# Minibinder design against an archaeal JAB1/MPN/MOV34 domain

This site mixes two kinds of chemistry: aromatic and aliphatic side chains on β-strands and a neighbouring loop, with acidic and basic groups close beside them. A binder has to cover the greasy surface while leaving those charges either paired or in water. The target is a JAB1/MPN/MOV34 metalloenzyme domain-containing protein from unclassified Candidatus Altiarchaeales, and the sequence may be just one domain of it. All structures and binding effects described here are computed predictions, not laboratory measurements.

Target sequence: MTTKNDNSISEVFFSKNCVSQMEEHVAEDKENERCGFLIGKVYKISGELCTYAARAIPTKEKSSSPVNVVIDGESQVDWLSALEEYRKSKSTNYVLVGWYHSHPFGGLCDGIFLSGRDMAIIESQLNQPYHVAVVLNPNGGSRGVFGWINGEIKRVKDSYMLREEFFK

Starting binder, 72 residues: MISSEDLVMEIVLRLAAQPDLTMKKAVEIIKSILKKHGIDLKKVEKTLKEIAGSNDDDVEIGEKVVEALEKN

Predicted structure:
Amino acid sequence: MTTKNDNSISEVFFSKNCVSQMEEHVAEDKENERCGFLIGKVYKISGELCTYAARAIPTKEKSSSPVNVVIDGESQVDWLSALEEYRKSKSTNYVLVGWYHSHPFGGLCDGIFLSGRDMAIIESQLNQPYHVAVVLNPNGGSRGVFGWINGEIKRVKDSYMLREEFFK
Amino acid sequence: MISSEDLVMEIVLRLAAQPDLTMKKAVEIIKSILKKHGIDLKKVEKTLKEIAGSNDDDVEIGEKVVEALEKN
């Protein structure tokens, strides 16, 4: 008997460094969207998937246009290079665990939602069970974490910022 | 059956996620984790008392608990 629920994300953990990197990056432009990638590790805790986002890698300014957050071929090459450099310098096995972007304008849920375009990007490029999407509103300090739950991208209720950086 | 490495990581992550961690809270969190895995708390009773009076960081705590389980 096969169960379909073994691939749901249970909890997400963030290093303080990762949170600071995301917040500082999106705060640089409170009118236009900024985005980047999250790298870290995946764990199973009591048989359930948990994602640890250790670092945020900002995309270059080209992808910060006001209405678009894009994972494209050029952006993918940029973060792969940054990830490889980080792995060499820190002797870590960090992988892509997610994506973040800003909604600098309010609206529904204080801007903390995934648009149809966001959903299309996630479904095509961030479709592993451990992948997360973080939405930040730099104008109010709000943020939300979304992940794969029972085959659908949903708000993750259990996310945490770690007190200390334990992994490099 | 949970591996030693996975148990250390579970303990460390649960402790590090507490914004106002005290050693009393740390011990209670560890007890909860071990009970969840069906682990006899008597195996680590002395170690938990030592942790409660210590200044160990979360990684040291997790490693000490698991080392005690491996030896007992």
């Amino acid at each position: 008997m096969t169960t379909k629920n073994d691939n749901s994300i249970s909890e997400v953990f963030f290093s303080k460094n990762c949170v600071s990197q995301m917040e500082e990056h999106v705060a640089e432009d409170k009118e236009n969207e900024r985005c980047g990638f999250l790298i870290g590790k995946v764990y199973k805790i009591s048989g359930e998937l948990c994602t640890y986002a250790a670092r945020a890698i900002p995309t270059k300014e080209k992808s910060s246009s006001p209405v678009n957050v894009v994972i494209d071929g050029e952006s993918q090459v940029d973060w792969l290079s940054a990830l490889e450099e980080y792995r060499k310098s820190k002797s870590t096995n960090y992988v892509l665990v997610g994506w973040y972007h800003s909604h600098p304008f309010g609206g529904l849920c204080d801007g903390i939602f995934l648009s149809g375009r966001d959903m299309a990007i996630i479904e095509s490029q961030l479709n592993q069970p451990y992948h997360v999407a973080v939405v930040l509103n730099p104008n109010g300090g709000s943020r939300g974490v979304f992940g794969w739950i029972n085959g659908e991208i949903k708000r993750v209720k259990d996310s945490y910022m770690l007190r200390e950086e334990f992994f490099k | 059956m949970i591996s030693s490495e996975d148990l250390v990581m579970e303990i460390v992550l649960r402790l590090a996620a507490q914004p106002d961690l005290t050693m009393k809270k740390a011990v209670e969190i560890i007890k909860s984790i071990l009970k969840k895995h069906g682990i006899d708390l008597k195996k680590v009773e002395k170690t938990l008392k030592e942790i409660a009076g210590s200044n160990d960081d979360d990684v040291e705590i997790g490693e000490k608990v698991v080392e005690a389980l491996e030896k007992n």

The starting binder makes most of its contacts through helix 1 and the loop after it, with additions from helices 2 and 4. Each mutant is built on and compared with the parent, meaning the best design so far.

Mutant 1. R14N/K36E is predicted to bind far worse. In the parent, binder Arg14 on helix 1 forms a salt bridge with target Glu11, and Lys36 on helix 2 hydrogen-bonds to target Ser46. Asparagine is short and neutral, and glutamate cannot donate a hydrogen bond as lysine does. Either could matter, but the mutant has no reliable modelled pose to distinguish them.

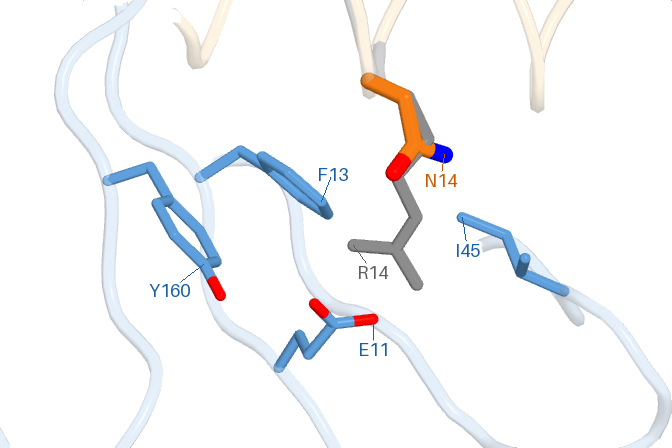
R14N laid onto the parent's pose near target Glu11, Phe13, Ile45 and Tyr160, with the old side chain gray, the new one orange and target residues blue. Dashes in these pictures mark polar contacts in a single prediction; the text goes by what most predictions agree on, which may be fewer bonds.

Mutant 2. With D6Q/M9F/E10T/L21Q, predicted affinity falls sharply and docking becomes uncertain. The parent's Met9 lies against target Tyr43 and Phe167, while its Glu10 rests on Ile45 and hydrogen-bonds to Ser46. A rigid ring may not fit where flexible methionine does, and threonine may not reach the serine. Binder Leu21, against target Arg163, also turns polar, whereas Asp6 only grazes target Lys44 to begin with.

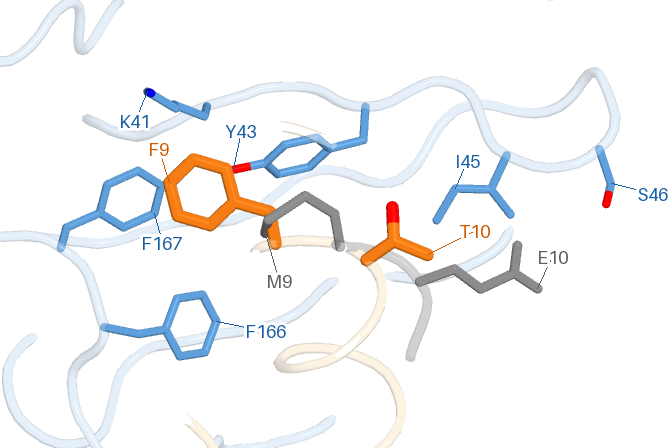
M9F and E10T with target Tyr43, Ile45, Ser46, Phe166 and Phe167.

Mutant 3. M9F/L13S/P19A/L21Q gives a large predicted loss, with no dependable pose. Binder Leu13 normally sits against target Phe13, and a small polar serine would leave that ring poorly covered. Binder Pro19 has only a glancing contact with target Arg163. Because M9F and L21Q recur from mutant 2, the loss cannot be assigned to the serine alone.

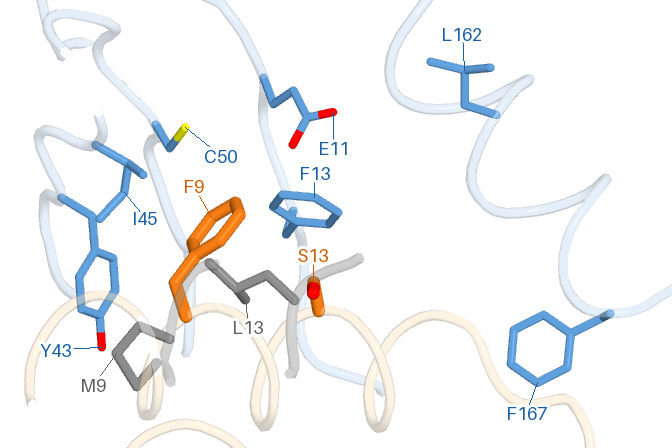
M9F and L13S with target Phe13, Tyr43, Ile45, Leu162 and Phe167.

Mutant 4. Predicted binding is greatly reduced by L15Y/V59M. The parent's Leu15 hydrogen-bonds to target Arg163 through its backbone, which tyrosine could also do in principle. Binder Val59 on helix 4 meets target Phe166, and a longer methionine might crowd that ring. No convincing complex emerges, and the old contacts do not settle why.

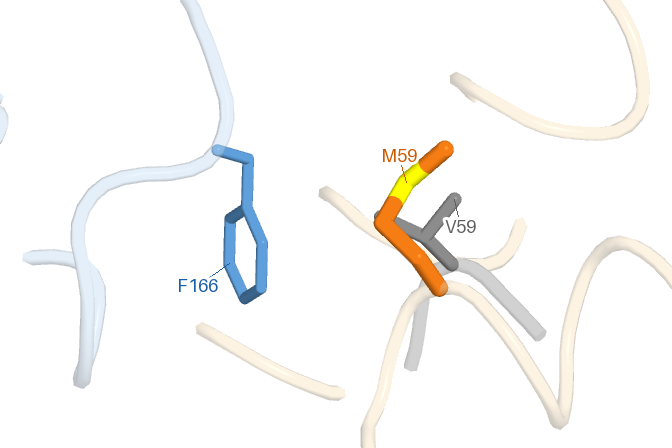
V59M beside target Phe166.

Mutant 5. E10G/A17R is predicted to be very harmful and leaves the binder's placement unresolved. Glycine removes the side chain that meets target Ile45 and Ser46, and it tends to loosen a helix. Binder Ala17 sits against target Tyr160, where a long, charged arginine may lack room.

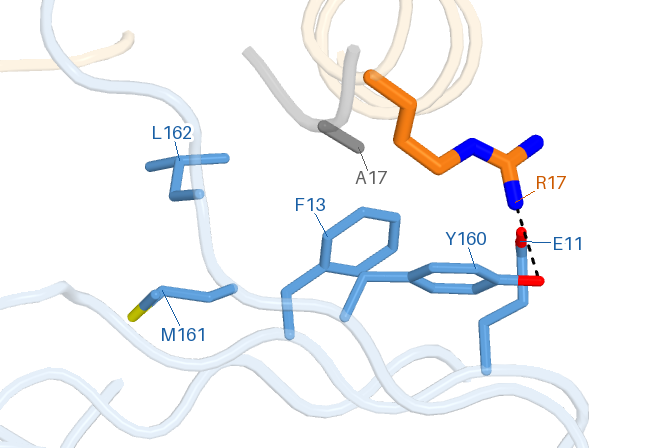
A17R with target Glu11, Phe13, Tyr160, Met161 and Leu162.

Mutant 6. For M9F/R14W/H37Q/V59I, the predicted loss is large and the pose unreliable. Tryptophan cannot reproduce the salt bridge to target Glu11. The other mutations alter binder His37, which touches target Ser46, and add bulk beside target Tyr43 and Phe166. Every mutant containing M9F fares badly, though none tests it alone.

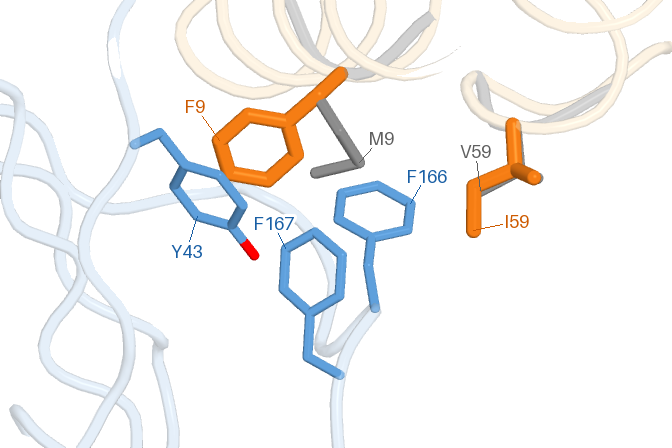
M9F and V59I laid onto the parent's pose near target Tyr43, Phe166 and Phe167.

Mutant 7. M9V/L13F is predicted to bind far better. Where binder Leu13 meets only target Phe13, the new phenylalanine also reaches Tyr43, Ile45, Tyr52 and Leu162. The broad ring appears to fill a hydrophobic hollow that leucine occupies only partly. Binder Val9 keeps target Tyr43 but gives up Phe167, and binder Asp58 loses its contact with Phe166. The contacts point to the ring as the source of the gain, although the smaller valine may help accommodate it. Both mutations are carried forward in the new parent.

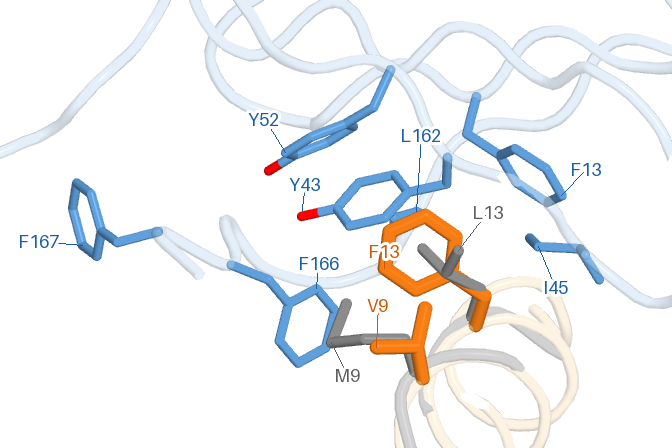
L13F and M9V with target Phe13, Tyr43, Ile45, Tyr52, Leu162, Phe166 and Phe167.

Mutant 8. Predicted affinity falls steeply with E10Q/R14S. The binder adopts a different pose, in which Gln10 has no lasting target contact and Ser14 only brushes target Phe167. The parent's links from these positions to target Ile45, Ser46 and Glu11 are gone. This suggests that the charged pair helps position helix 1, even with the aromatic ring available.

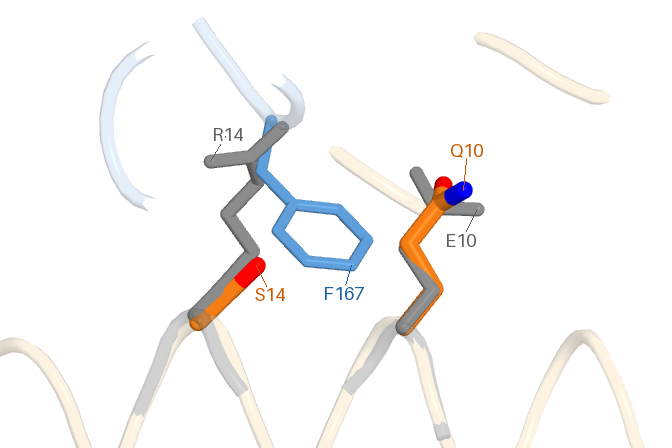
R14S and E10Q near target Phe167, with the parent laid onto the mutant's pose.

Mutant 9. V12W/L15E brings a large predicted loss. Binder Val12 lies against target Phe166, and tryptophan may be too big for that space. Glutamate at binder position 15 might seem a match for target Arg163, but the parent's bond there uses the backbone, so a side-chain salt bridge is not assured. The mutant cannot be placed with confidence.

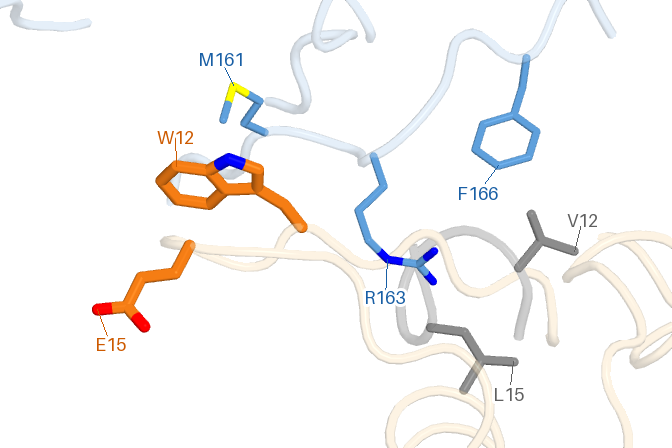
V12W and L15E laid onto the parent's pose near target Met161, Arg163 and Phe166.

Mutant 10. R14K/L15T/A16S/K36R is predicted to bind much worse, without a trustworthy pose. The basic swaps preserve charge but change reach and hydrogen-bond geometry toward target Glu11 and Ser46. Binder Leu15 and Ala16 both bond to target Arg163 through the backbone, and Ala16 also touches Leu162 and Phe166. Threonine and serine favour helices less and might disturb this segment.

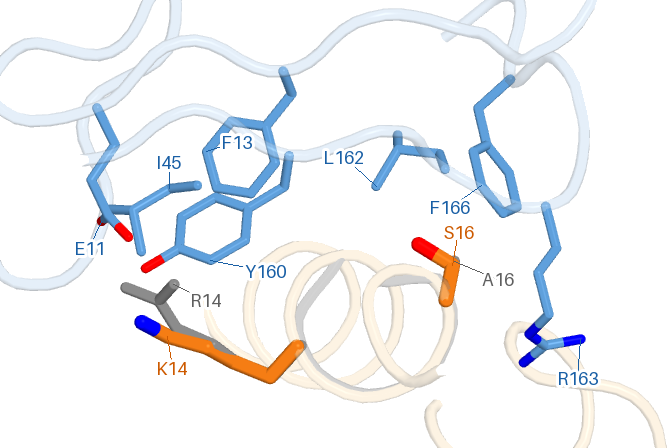
A16S and R14K laid onto the parent's pose near target Glu11, Leu162, Arg163 and Phe166.

Mutant 11. With F13D/R14S, predicted binding is severely reduced and no clear docking remains. Aspartate replaces the binder ring that spans the hydrophobic hollow, and burying a carboxylate there would be costly. Serine also removes the positive partner of target Glu11, so the helix probably loses both its packing and its charge pairing.

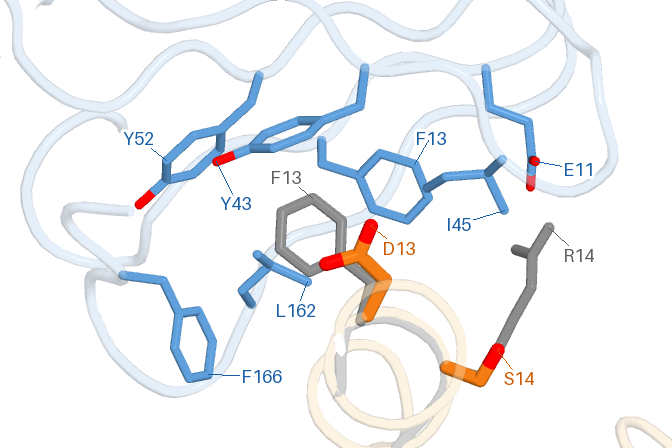
F13D and R14S laid onto the parent's pose near target Glu11, Phe13, Tyr43, Ile45, Tyr52 and Leu162.

Mutant 12. V12T/A16E/P19V/D58E is predicted to be strongly harmful. It puts a hydroxyl and a carboxylate where binder Val12 and Ala16 meet target Phe166, and the glutamate may also be too large so near the target backbone. Binder Asp58, which forms a salt bridge with target Arg163, is lengthened, and Pro19 loses its rigid ring. With the pose uncertain, these effects cannot be separated.

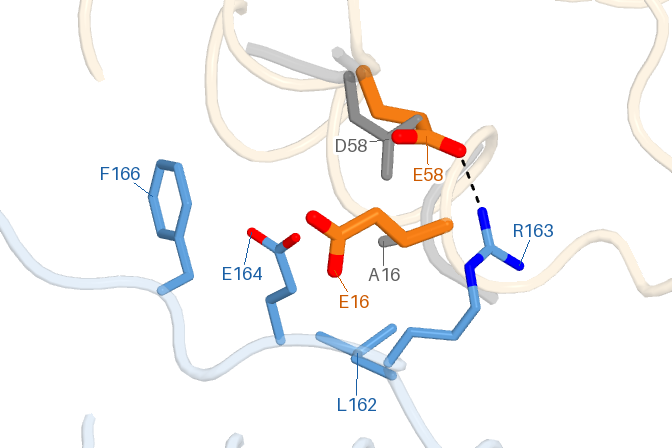
A16E and D58E with target Leu162, Arg163, Glu164 and Phe166.

Mutant 13. Predicted affinity drops a long way with E10H/R14A/Q18I/D58H, and the complex is poorly defined. The mutations remove the binder's charged partners for both target Glu11 and Arg163, along with the glutamate that bonds to Ser46. That offers a plausible explanation. The role of Q18I is unclear, since binder Gln18 bonds to Arg163 through its backbone.

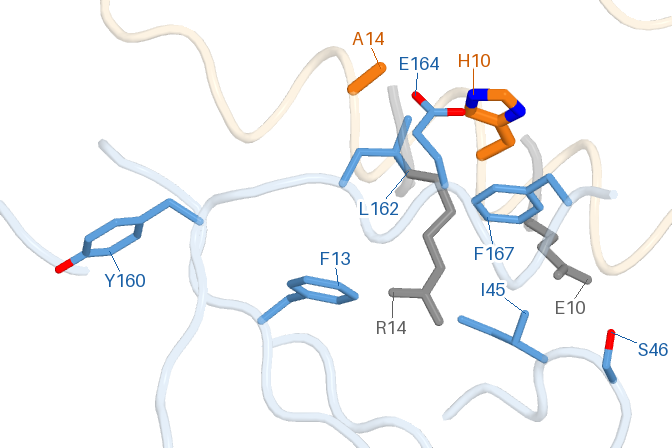
E10H and R14A with target Phe13, Ile45, Ser46 and Tyr160.

Mutant 14. E10Y/K36R gives a large predicted loss. Binder Tyr10 hydrogen-bonds to target Glu11 and lies against Glu11, Phe13 and Ile45. As the pose shifts, binder Ile2, Asp6 and Arg14 also pick up contacts with target Ile45, Tyr43 and Phe13, respectively. However, both hydrogen bonds to target Ser46 disappear, as does the salt bridge from binder Asp58 to Arg163. The added packing apparently does not make up for these polar links.

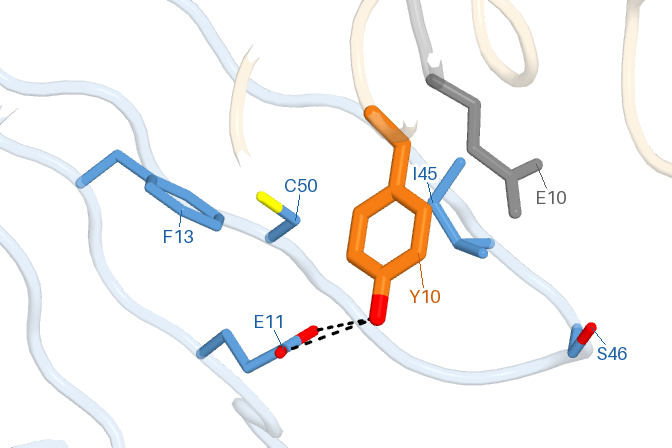
E10Y with target Glu11, Phe13, Ile45, Ser46 and Cys50.

Mutant 15. E10D/Q18F is predicted to bind far worse. Binder Asp10 still touches target Ile45, as Val9 now does too, but it no longer bonds to Ser46, presumably because it is shorter than glutamate. Binder Phe18 loses the backbone bond to target Arg163, perhaps because its bulk moves the loop. Either loss could be responsible.

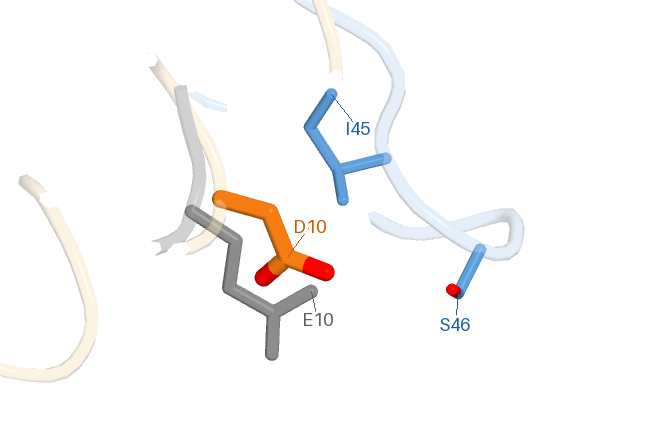
E10D with target Ile45 and Ser46.

Mutant 16. Predicted binding is improved by A16G/Q18V/I30V/D57P. Binder Gly16 gives up alanine's contacts with target Leu162 and Phe166, yet both it and Val18 keep their backbone bonds to Arg163. Binder Pro57 lightly touches target Glu164, and neighbouring Asp58 gains packing and a backbone hydrogen bond with that residue. Position 30 on helix 2 stays out of the interface. Glycine may allow a closer approach and proline may stiffen the loop before helix 4, but neither is tested alone. All four mutations are kept.

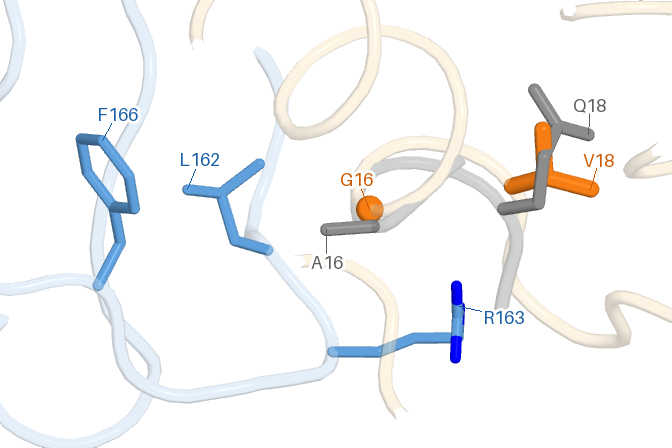
A16G and Q18V with target Leu162, Arg163 and Phe166.

The best design overall is mutant 16, which carries M9V/L13F/A16G/Q18V/I30V/D57P. It has a confidently modelled interface and is predicted to bind far better than the starting binder.

Final binder: MISSEDLVVEIVFRLGAVPDLTMKKAVEIVKSILKKHGIDLKKVEKTLKEIAGSNDPDVEIGEKVVEALEKN

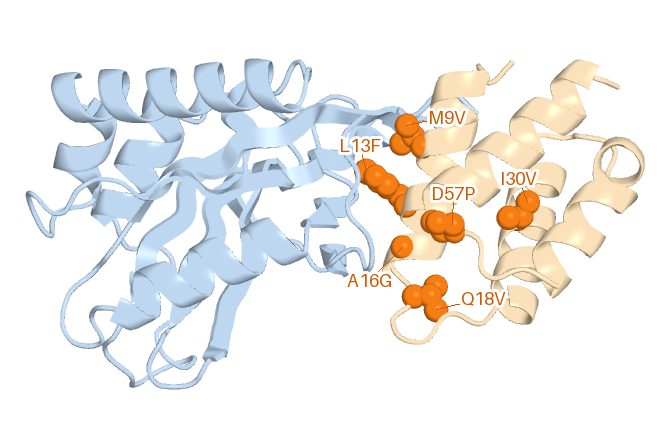
The whole final complex, with the target pale blue, the binder pale orange and side chains that differ from the start shown as orange spheres.

## What the target wants

The predictions favour an aromatic ring at binder position 13, set among target Phe13, Tyr43, Ile45, Tyr52, Leu162 and Phe166. Around it they favour compact nonpolar residues: valines at 9, 12 and 59 against target Phe166, with Val9 also meeting Tyr43, and alanine at 17 against Tyr160.

At the edges, the favoured designs keep binder Glu10 and Lys36 for target Ser46, Arg14 for Glu11, and Asp58 for Arg163, despite the nearby like charge of Glu164. Target Arg163 is also held by the binder backbone at 15, 16 and 18 and by the side chain of Leu21. Glycine or alanine suits position 16, and glutamine or valine preserves the bond at 18.

The predictions argue against polar residues at binder position 13, extra bulk at the compact positions, and trading the edge hydrogen bonds and salt bridges for more packing. Even swaps that keep the charge deserve caution. Since every mutant combines several mutations, these preferences are inferences from the pattern as a whole.